Interviewer: An isoleucine in a cysteine-bearing loop stands out at this site, with binder aromatics gathered around it. It belongs to our target, an HNH endonuclease from Clostridiaceae, or possibly one domain of it. The binder is a nanobody, and both chains are numbered sequentially, without an antibody scheme.

The target is: MLKCEICGKPADKHHIVYRSQGGVDFPLNFRYLCSEHHRGKNGPHKNRKVDLEYKLEMQDNLEKLLNKEFYTLDQLVKLLGINKGMLKKLLKEYKLYKEGYRSSDVIFRLMGRKKYTKYMLEEYYDFIAKI

The starting nanobody is: QVQLQESGGGLVQAGGSLRLSCAASGRTSFGNVRGWYRQAPGKEREFVATIGYYGITYYADSVKGRFTISRDNAKNTVYLQMNSLKPEDTAVYYCAAYVMTQIGGSTRYVHEFYWGQGTQVTVSS

Here is the predicted structure of the unmutated complex.
């Protein structure tokens, strides 16, 4: 069945970008974690460094998947596994170009209207190293 | 789709050190958590250490402070530095990758563990 990506024990689904953060149900927004690695002290719910790294990985995966500048709705449906009606709703506030939607806009929206940077992670490590 | 090749196992005296390597080839682009598991005779395979792409690490309690996992993303290779080895560390060590793989086109993904063939580590007393 579904196995924890860390230890291989039975897992639950973790939403990398929470629905309250603007997250959407689709495969690249999911990680599979057992109780310990999901909700324990070193999991994303209790450790901001872990949470940030999952978000950075998700953003990187979206950038690798959407490596062209523009995508049509039909292309996005096939690549993301999000139905067309939902994508229209998600993207209504972004410009539709003649070539389709700009991939950076799509990624920004799927990340919950936020862009994550490696500097966010580096600042966290620098702070921890001083403590 | 993903192939893993371990190296670096062998025989070592208690208190000694070994460094395992695992090179990956093939499709490793999504959700690429890498790790080491081990299996001693008559026991279930157990988690040893994992490392995420950006360097988040997890260790089994039995190896914390003695083992260090690291990765070289340019070489697509993961390392396990094993120090202060004990006879109870004797096992076959398996490299693992946990990868999200696209099935049948664009809209379906599965999460899969891929395993290397294993490398024997034997710690004599």
């Amino acid at each position: 069945m579904l196995k924890c990506e860390i230890c291989g024990k039975p897992a639950d689904k973790h939403h990398i970008v929470y629905r309250s953060q603007g997250g959407v149900d689709f495969p690249l927004n999911f990680r599979y974690l057992c109780s310990e690695h999901h909700r324990g002290k070193n999991g994303p719910h209790k450790n901001r460094k872990v949470d940030l790294e999952y978000k950075l990985e998700m953003q990187d995966n979206l950038e690798k998947l959407l490596n062209k500048e523009f995508y049509t709705l039909d292309q996005l449906v096939k690549l993301l596994g999000i139905n067309k009606g939902m994508l229209k709703k998600l993207l209504k506030e972004y410009k539709l170009y003649k070539e389709g939607y700009r991939s950076s806009d799509v990624i920004f929206r799927l990340m919950g209207r936020k862009k994550y940077t490696k500097y966010m992670l580096e600042e966290y490590y620098d702070f921890i190293a001083k403590i | 789709q993903v192939q893993l090749q371990e190296s670096g196992g062998g025989l070592v005296q208690a208190g000694g050190s070994l460094r395992l390597s695992c090179a990956a080839s093939g499709r490793t682009s999504f959700g690429n958590v890498r790790g080491w598991y081990r299996q001693a005779p008559g026991k279930e395979r157990e988690f040893v250490a994992t490392i995420g792409y950006y360097g988040i690490t997890y260790y089994a309690d039995s190896v914390k402070g003695r083992f260090t996992i690291s990765r070289d993303n340019a070489k697509n290779t993961v390392y396990l530095q094993m120090n202060s080895l004990k006879p109870e560390d004797t096992a076959v060590y398996y490299c693992a990758a946990y990868v999200m793989t696209q099935i049948g086109g664009s809209t379906r993904y599965v999460h899969e563990f891929y395993w290397g063939q294993g490398t024997q580590v034997t710690v004599s007393s």

What kind of evidence do we have?

Designer: Every structure and binding effect here is a computed prediction, and nothing is measured.

Interviewer: The first variant combines the binder swaps I56T, M100Q and S106T. What happens?

Designer: In CDR2, Ile56 lies against the target's helical Val50 and Glu53. In CDR3, Met100 covers target Pro27 and Leu28, while Ser106 meets Lys78 and Leu79. The modelled interaction gets much weaker, and no reliable bound arrangement emerges. Making hydrophobic contacts polar may be the cause, though no single swap can be blamed. The start remains the incumbent, the best design so far.

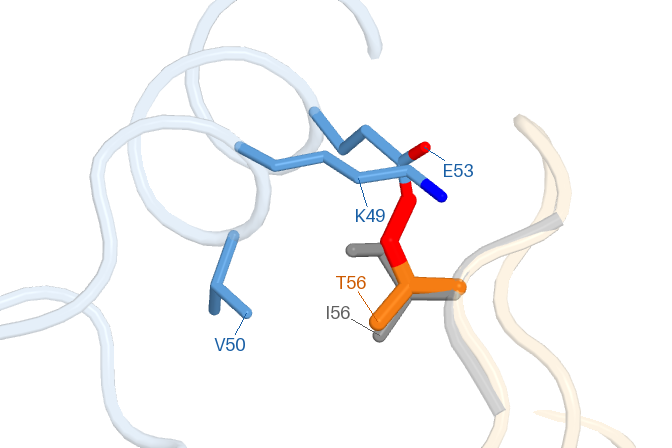
I56T near target Lys49, Val50 and Glu53, with the old side chain gray, the new one orange and target residues blue. Here and below, any dashes link polar atoms that lie close in one sampled model; the discussion ignores those that don't recur across predictions.

Interviewer: What about V33T, in CDR1?

Designer: Val33 rests on target Glu5. This swap is predicted to improve binding greatly, and the variant becomes the incumbent. Threonine keeps that contact and hydrogen-bonds to target Glu5 and Arg31, while binder Thr50 gains a bond to the backbone of target Ile6. A hydroxyl on a valine-sized side chain probably suits these charged neighbours better than a methyl.

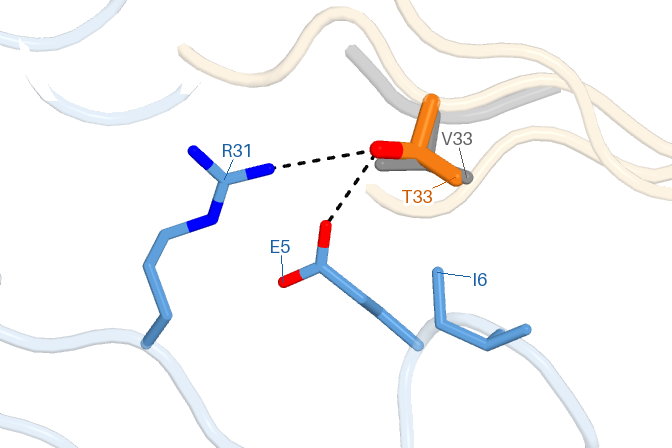
V33T with target Glu5, Ile6 and Arg31.

Interviewer: And Y58F, in CDR2?

Designer: Tyr58 touches target Ile6, His37 and Asn42, and hydrogen-bonds to the Asn42 backbone. The modelled interaction gets stronger, so this swap is kept too. Phenylalanine gives up that bond but adds target Val50, and the backbones of binder residues 53 to 55 gain bonds to target Glu53. Losing the hydroxyl may let the loop settle closer to the helix.

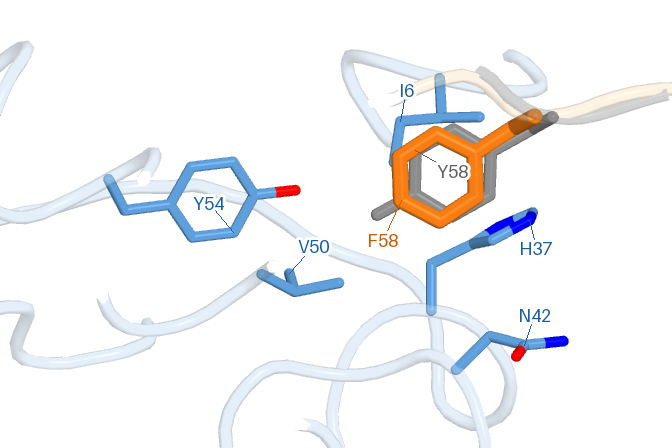
Y58F among target Ile6, His37, Asn42, Val50 and Tyr54.

Interviewer: How does H111R fare?

Designer: His111, in CDR3, leans on Tyr32 in a target strand. Predicted binding is about the same, and the incumbent stays. Arginine keeps that contact and bonds to the backbones of target Pro27 and Phe30, but binder Thr33 loses its bond to target Glu5. Gain and loss may cancel.

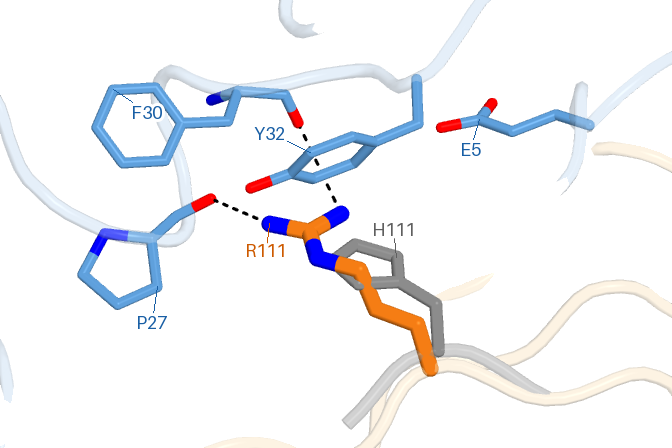
H111R with target Glu5, Pro27, Phe30 and Tyr32.

Interviewer: What does Y109W do in the same loop?

Designer: Tyr109 covers target Pro27 and Leu28 and hydrogen-bonds to the Leu79 backbone. The modelled interaction hardly changes, so the swap is set aside. Tryptophan extends to target Leu65 and drops the bond to Leu79, which binder Gln102 picks up. It looks like an even trade.

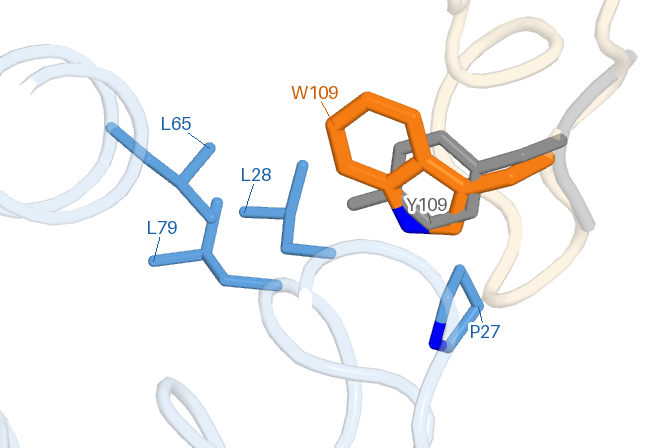
Y109W beside target Pro27, Leu28, Leu65 and Leu79.

Interviewer: Suppose N32V, G52Y and H111I come together.

Designer: Asn32, in CDR1, touches target Glu57 and bonds to Asn61. Gly52, in CDR2, grazes target Glu53 and Glu57, and His111 meets target Tyr32. The trio is predicted to impair binding severely and is dropped. Val32 loses the hydrogen bond, Ile111 keeps its partner, and Tyr52 reaches target Ile6, Val50, Glu53 and Tyr54, while binder Ile56 loses Val50. Crowding or the missing bond could be responsible.

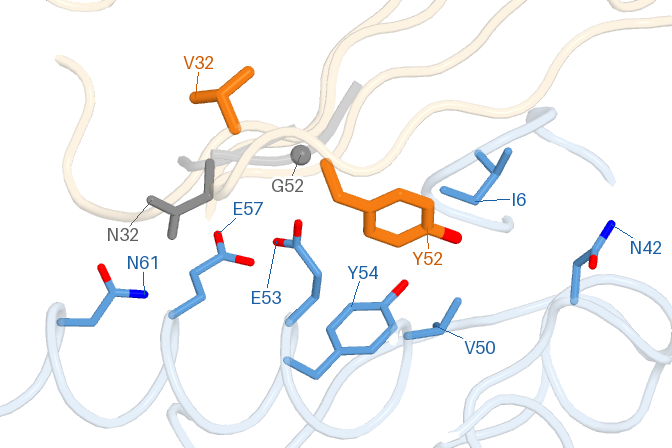
G52Y and N32V with target Ile6, Val50, Glu53, Tyr54, Glu57 and Asn61.

Interviewer: What comes of S106Y?

Designer: In the incumbent, Ser106 only brushes target Lys78. Predicted binding holds level, and serine stays. Tyrosine does lie against that lysine, but contact with a flexible surface side chain is probably worth little.

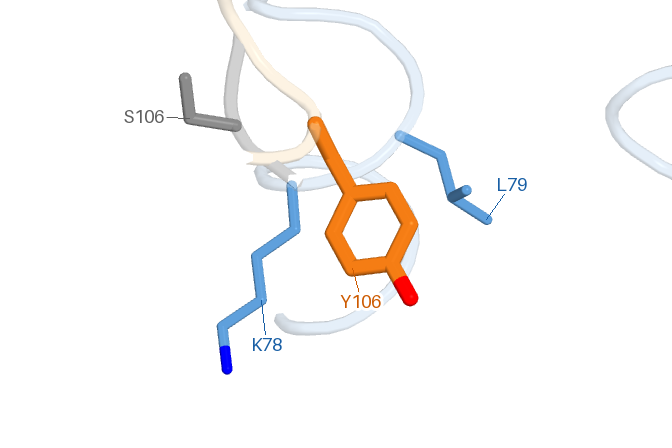
S106Y near target Lys78 and Leu79.

Interviewer: And Q102S, S106E and H111V, all in CDR3?

Designer: Gln102 bonds to the backbone of target Lys78, Ser106 skims that residue, and His111 sits on target Tyr32. The modelled interaction is essentially unchanged, as is the incumbent. Ser102 has no lasting contact, Glu106 only grazes target Lys78 and Leu79, and Val111 still meets Tyr32. These positions seem tolerant, unless the swaps offset one another.

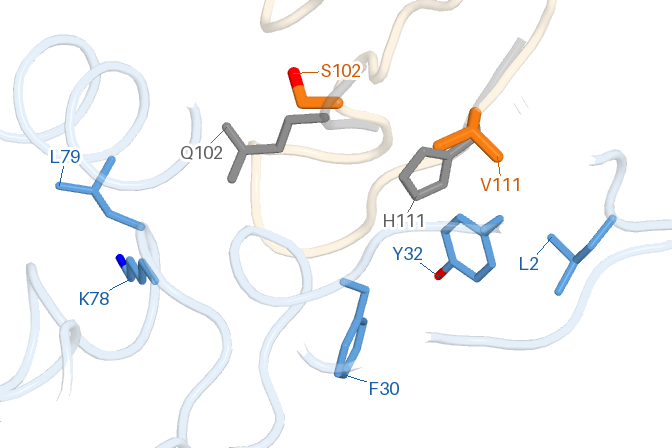
H111V and Q102S with target Leu2, Phe30, Tyr32, Lys78 and Leu79.

Interviewer: What happens with F30L in CDR1?

Designer: The binder's Phe30 lies on the target helix at Asn61 and Leu65. The swap makes no clear difference to predicted binding and is not kept. Leucine holds target Asn61 and trades Leu65 for Leu28, suggesting that another sizeable hydrophobic group can replace the ring.

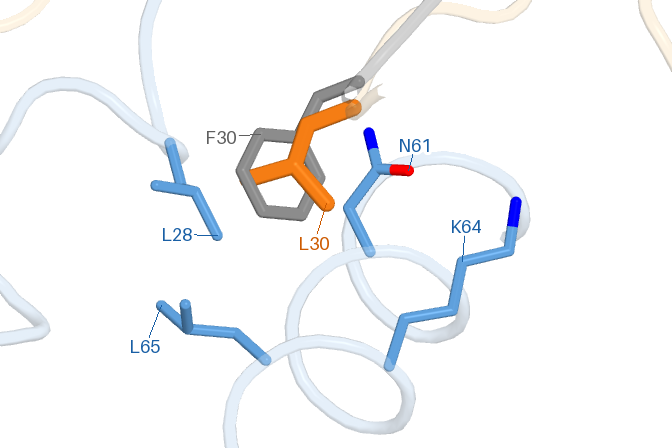
F30L among target Leu28, Asn61, Lys64 and Leu65.

Interviewer: How about G55I in CDR2?

Designer: Gly55 bonds to target Glu53 through its backbone. The modelled interaction stays about as strong, so glycine remains. Isoleucine preserves the bond and adds target Lys49 and Leu121, and binder Thr33, Thr50 and Ile56 also gain contacts. The contacts do not explain why no benefit follows.

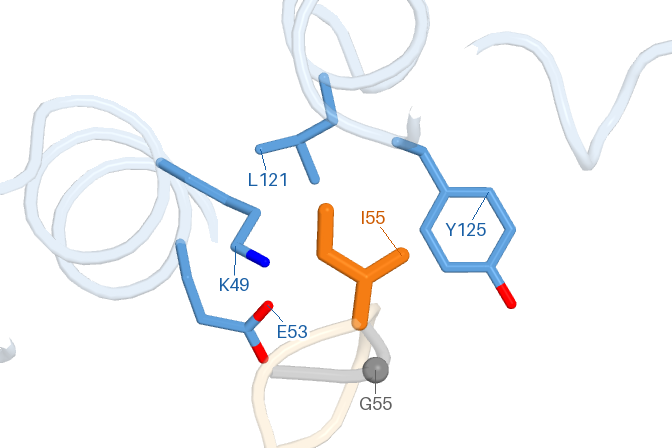
G55I with target Lys49, Glu53, Leu121 and Tyr125.

Interviewer: What if G52L is combined with Y109W and H111R?

Designer: Gly52 scarcely reaches target Glu53 and Glu57. Tyr109 covers target Pro27 and Leu28 and bonds to Leu79, and His111 meets target Tyr32. Together the swaps are predicted to improve binding, and all three enter the incumbent.

Leu52 fits against target Glu53 and Tyr54, Trp109 still covers Pro27 and Leu28, and Arg111 bonds to the target backbone at Pro27 and Phe30. Binder Thr50 and Gln102 gain hydrogen bonds, while Thr33 and Gly55 lose bonds to target Arg31 and Glu53, respectively. Each CDR3 swap is neutral alone, so leucine filling a gap is a plausible reason. It never appears alone, however, and the gain may need the combination.

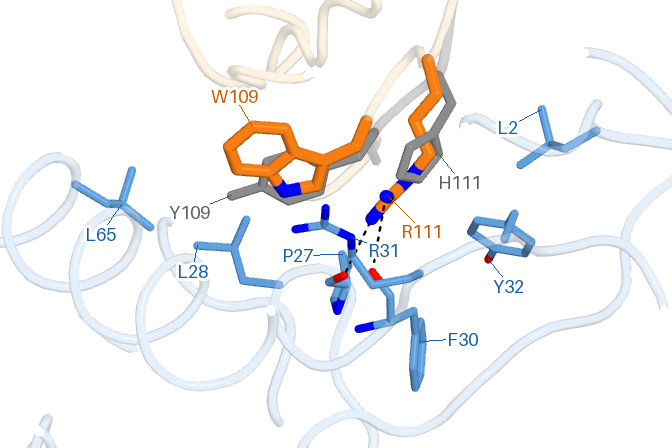
Y109W and H111R with target Pro27, Leu28, Phe30, Arg31 and Tyr32.

Interviewer: On that incumbent, what does Q102W do?

Designer: Gln102 now bonds to the backbone of target Leu79. Predicted binding barely moves, and glutamine stays. Tryptophan lies against target Lys78 and Leu79, but binder Thr107 loses its hold on Lys78 and Gly81. One set of contacts apparently just replaces another.

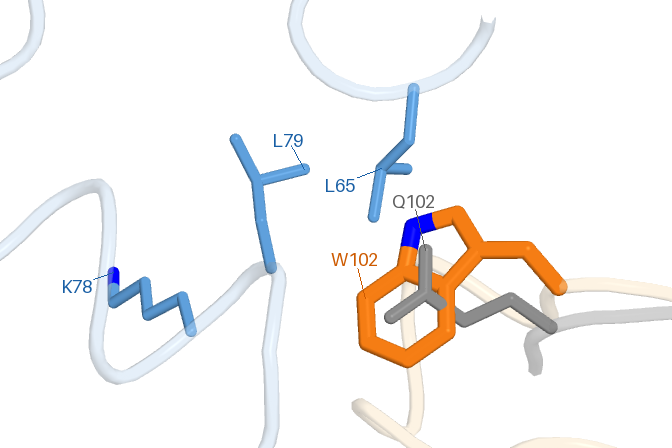
Q102W near target Leu65, Lys78 and Leu79.

Interviewer: And I56V?

Designer: Ile56 now touches target Lys49 and Glu53. The modelled interaction is much the same, leaving the incumbent in place. Valine reaches both residues, so the extra carbon of isoleucine seems dispensable.

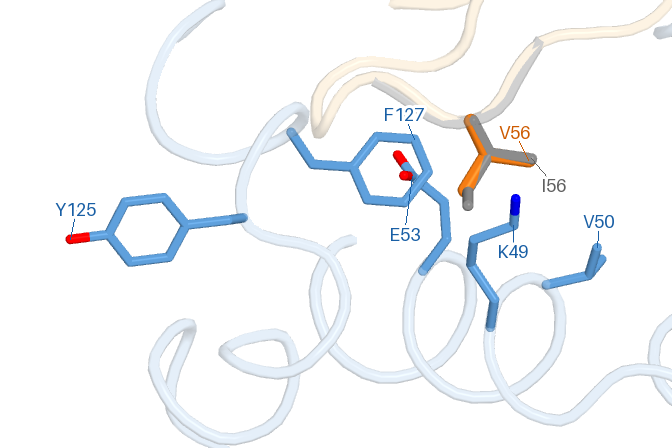
I56V with target Lys49, Val50, Glu53, Tyr125 and Phe127.

Interviewer: What about S29K in CDR1?

Designer: Ser29 makes a backbone hydrogen bond to target Lys64. The swap is predicted to be neutral and is not carried forward. Lysine makes the same bond, presumably because it depends little on the side chain.

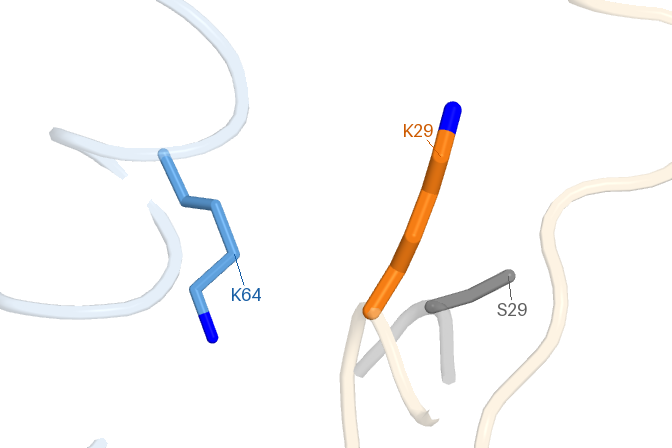
S29K beside target Lys64.

Interviewer: How does G55D compare with the incumbent?

Designer: By now Gly55 has only a glancing contact with target Glu53. Predicted binding is similar, so glycine stays. Aspartate is just as marginal, though binder Leu52 gains contact with target Ile6. With isoleucine also neutral here, this side chain probably has room and little to do.

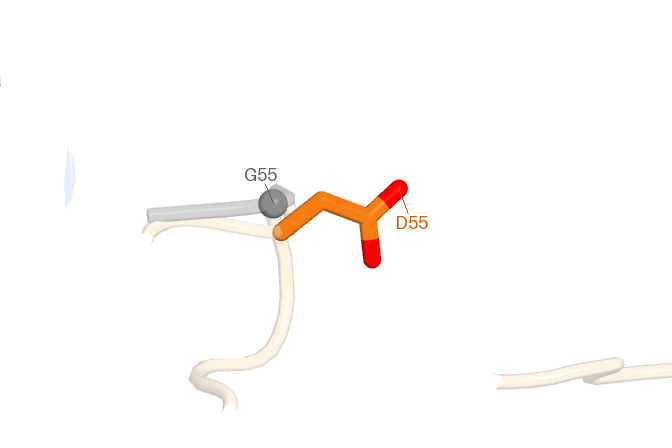
G55D, with no target residue close enough to be drawn.

Interviewer: Take T50Y, I56W and W109V together. What follows?

Designer: Thr50, in CDR2, touches target Ile6 and bonds to its backbone. Ile56 meets target Lys49 and Glu53, and Trp109 covers target Pro27 and Leu28. The modelled interaction gets far weaker, and the incumbent stands. Tyr50 bonds to the backbone of target Glu5 instead, Trp56 spreads to target Asn47 and Val50, and Val109 loses Leu28. Backbone bonds also rearrange in CDR1 and CDR2. Added bulk may shift the fit while valine leaves a hydrophobic patch uncovered, but those effects cannot be separated.

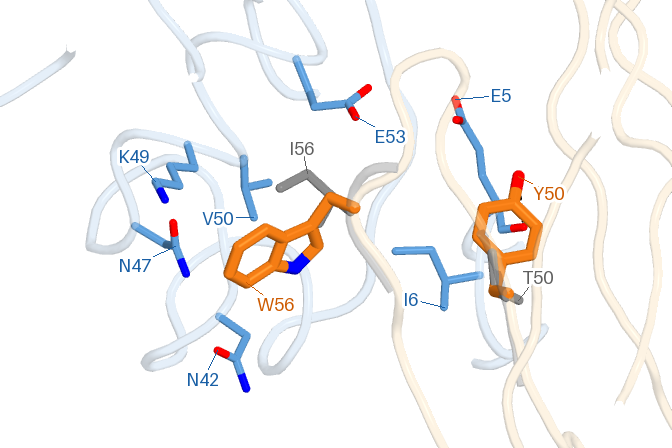
I56W and T50Y with target Glu5, Ile6, Asn47, Lys49, Val50 and Glu53.

Interviewer: What does Y53E do in CDR2?

Designer: Binder Tyr53 rests on target Glu57, and its backbone bonds to target Glu53 and Glu57. There is little change in predicted binding, and tyrosine is retained. The new glutamate keeps those contacts despite like charges nearby on target Glu57 and Asp60. The backbone seems to do most of the work here.

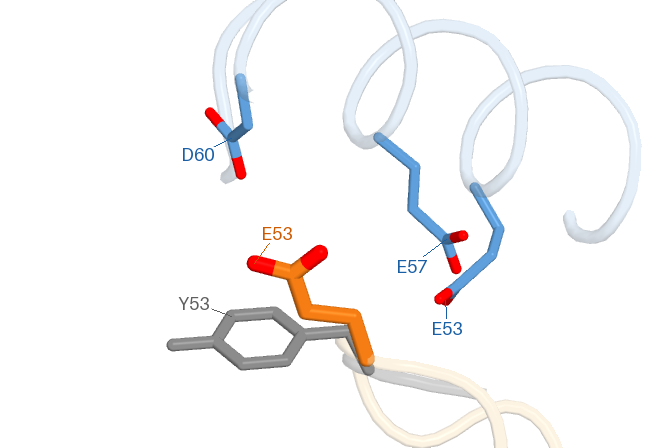
Y53E near target Glu53, Glu57 and Asp60.

Interviewer: And Y53P with Y54T and F58M?

Designer: Tyr53 makes those same backbone bonds. Binder Tyr54 nestles among target Glu53, Leu56, Glu57, Lys118 and Leu121 and hydrogen-bonds to Asp60. Phe58 touches target Ile6, His37, Asn42 and Val50. This variant is predicted to impair binding greatly and is rejected. Pro53, which has no amide hydrogen, loses the backbone bonds. Thr54 reaches only target Glu53, and Met58 loses target Val50. Any of these losses could contribute.

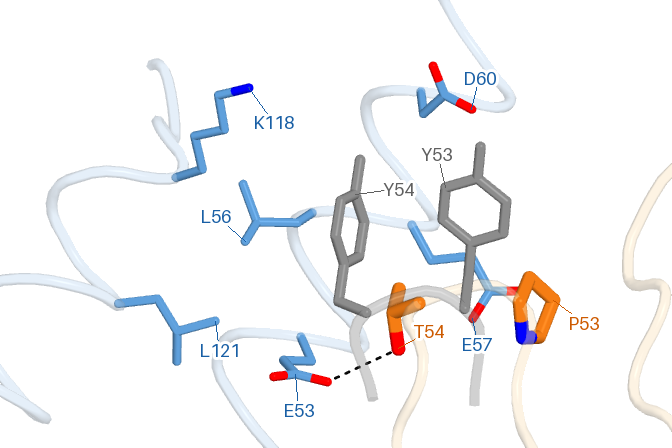
Y54T and Y53P with target Glu53, Leu56, Glu57, Asp60, Lys118 and Leu121.

Interviewer: Which design comes out best overall?

Designer: The one carrying V33T, G52L, Y58F, Y109W and H111R. Its modelled interaction is far stronger than the start's, and its interface is predicted with confidence.

Its sequence is: QVQLQESGGGLVQAGGSLRLSCAASGRTSFGNTRGWYRQAPGKEREFVATILYYGITFYADSVKGRFTISRDNAKNTVYLQMNSLKPEDTAVYYCAAYVMTQIGGSTRWVREFYWGQGTQVTVSS

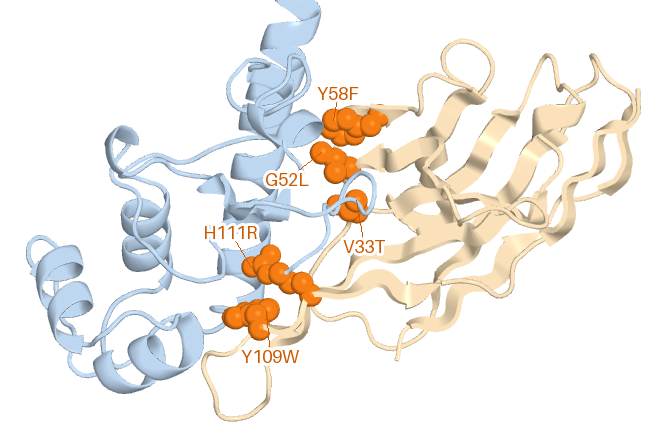
The whole final complex, with the target pale blue, the binder pale orange and side chains that differ from the start as orange spheres.

Interviewer: So what does this target want from a binder?

Designer: The predictions favor aromatic cover for the target's Ile6 and Cys7 loop, supplied by framework Tyr37 and Phe47 and by Phe58, with little Thr50 bonding to the loop's backbone. Single swaps support phenylalanine over tyrosine at binder position 58 and threonine over valine at 33, although Thr33's hydrogen bonds do not persist in the final model.

Along the acidic target helix, the favored CDR2 offers backbone bonds to Glu53 and Glu57, a leucine at 52, a branched hydrophobic residue at 56, and a tyrosine at 54 that reaches target Asp60. Binder position 30 takes phenylalanine or leucine. In CDR3, a large aromatic at 109 covers target Pro27 and Leu28, and arginine at 111 finds backbone partners, though the gain from 52, 109 and 111 belongs to the set.

The swaps tried singly at binder positions 29, 55, 102 and 106 bring no predicted benefit, even when they add contacts. The predictions disfavor combinations that make 56 and 100 polar, put big aromatics at 50, 52 or 56, or pair proline at 53 with a small residue at 54. Each of those warnings comes from swaps made in groups, so none is established for one position alone.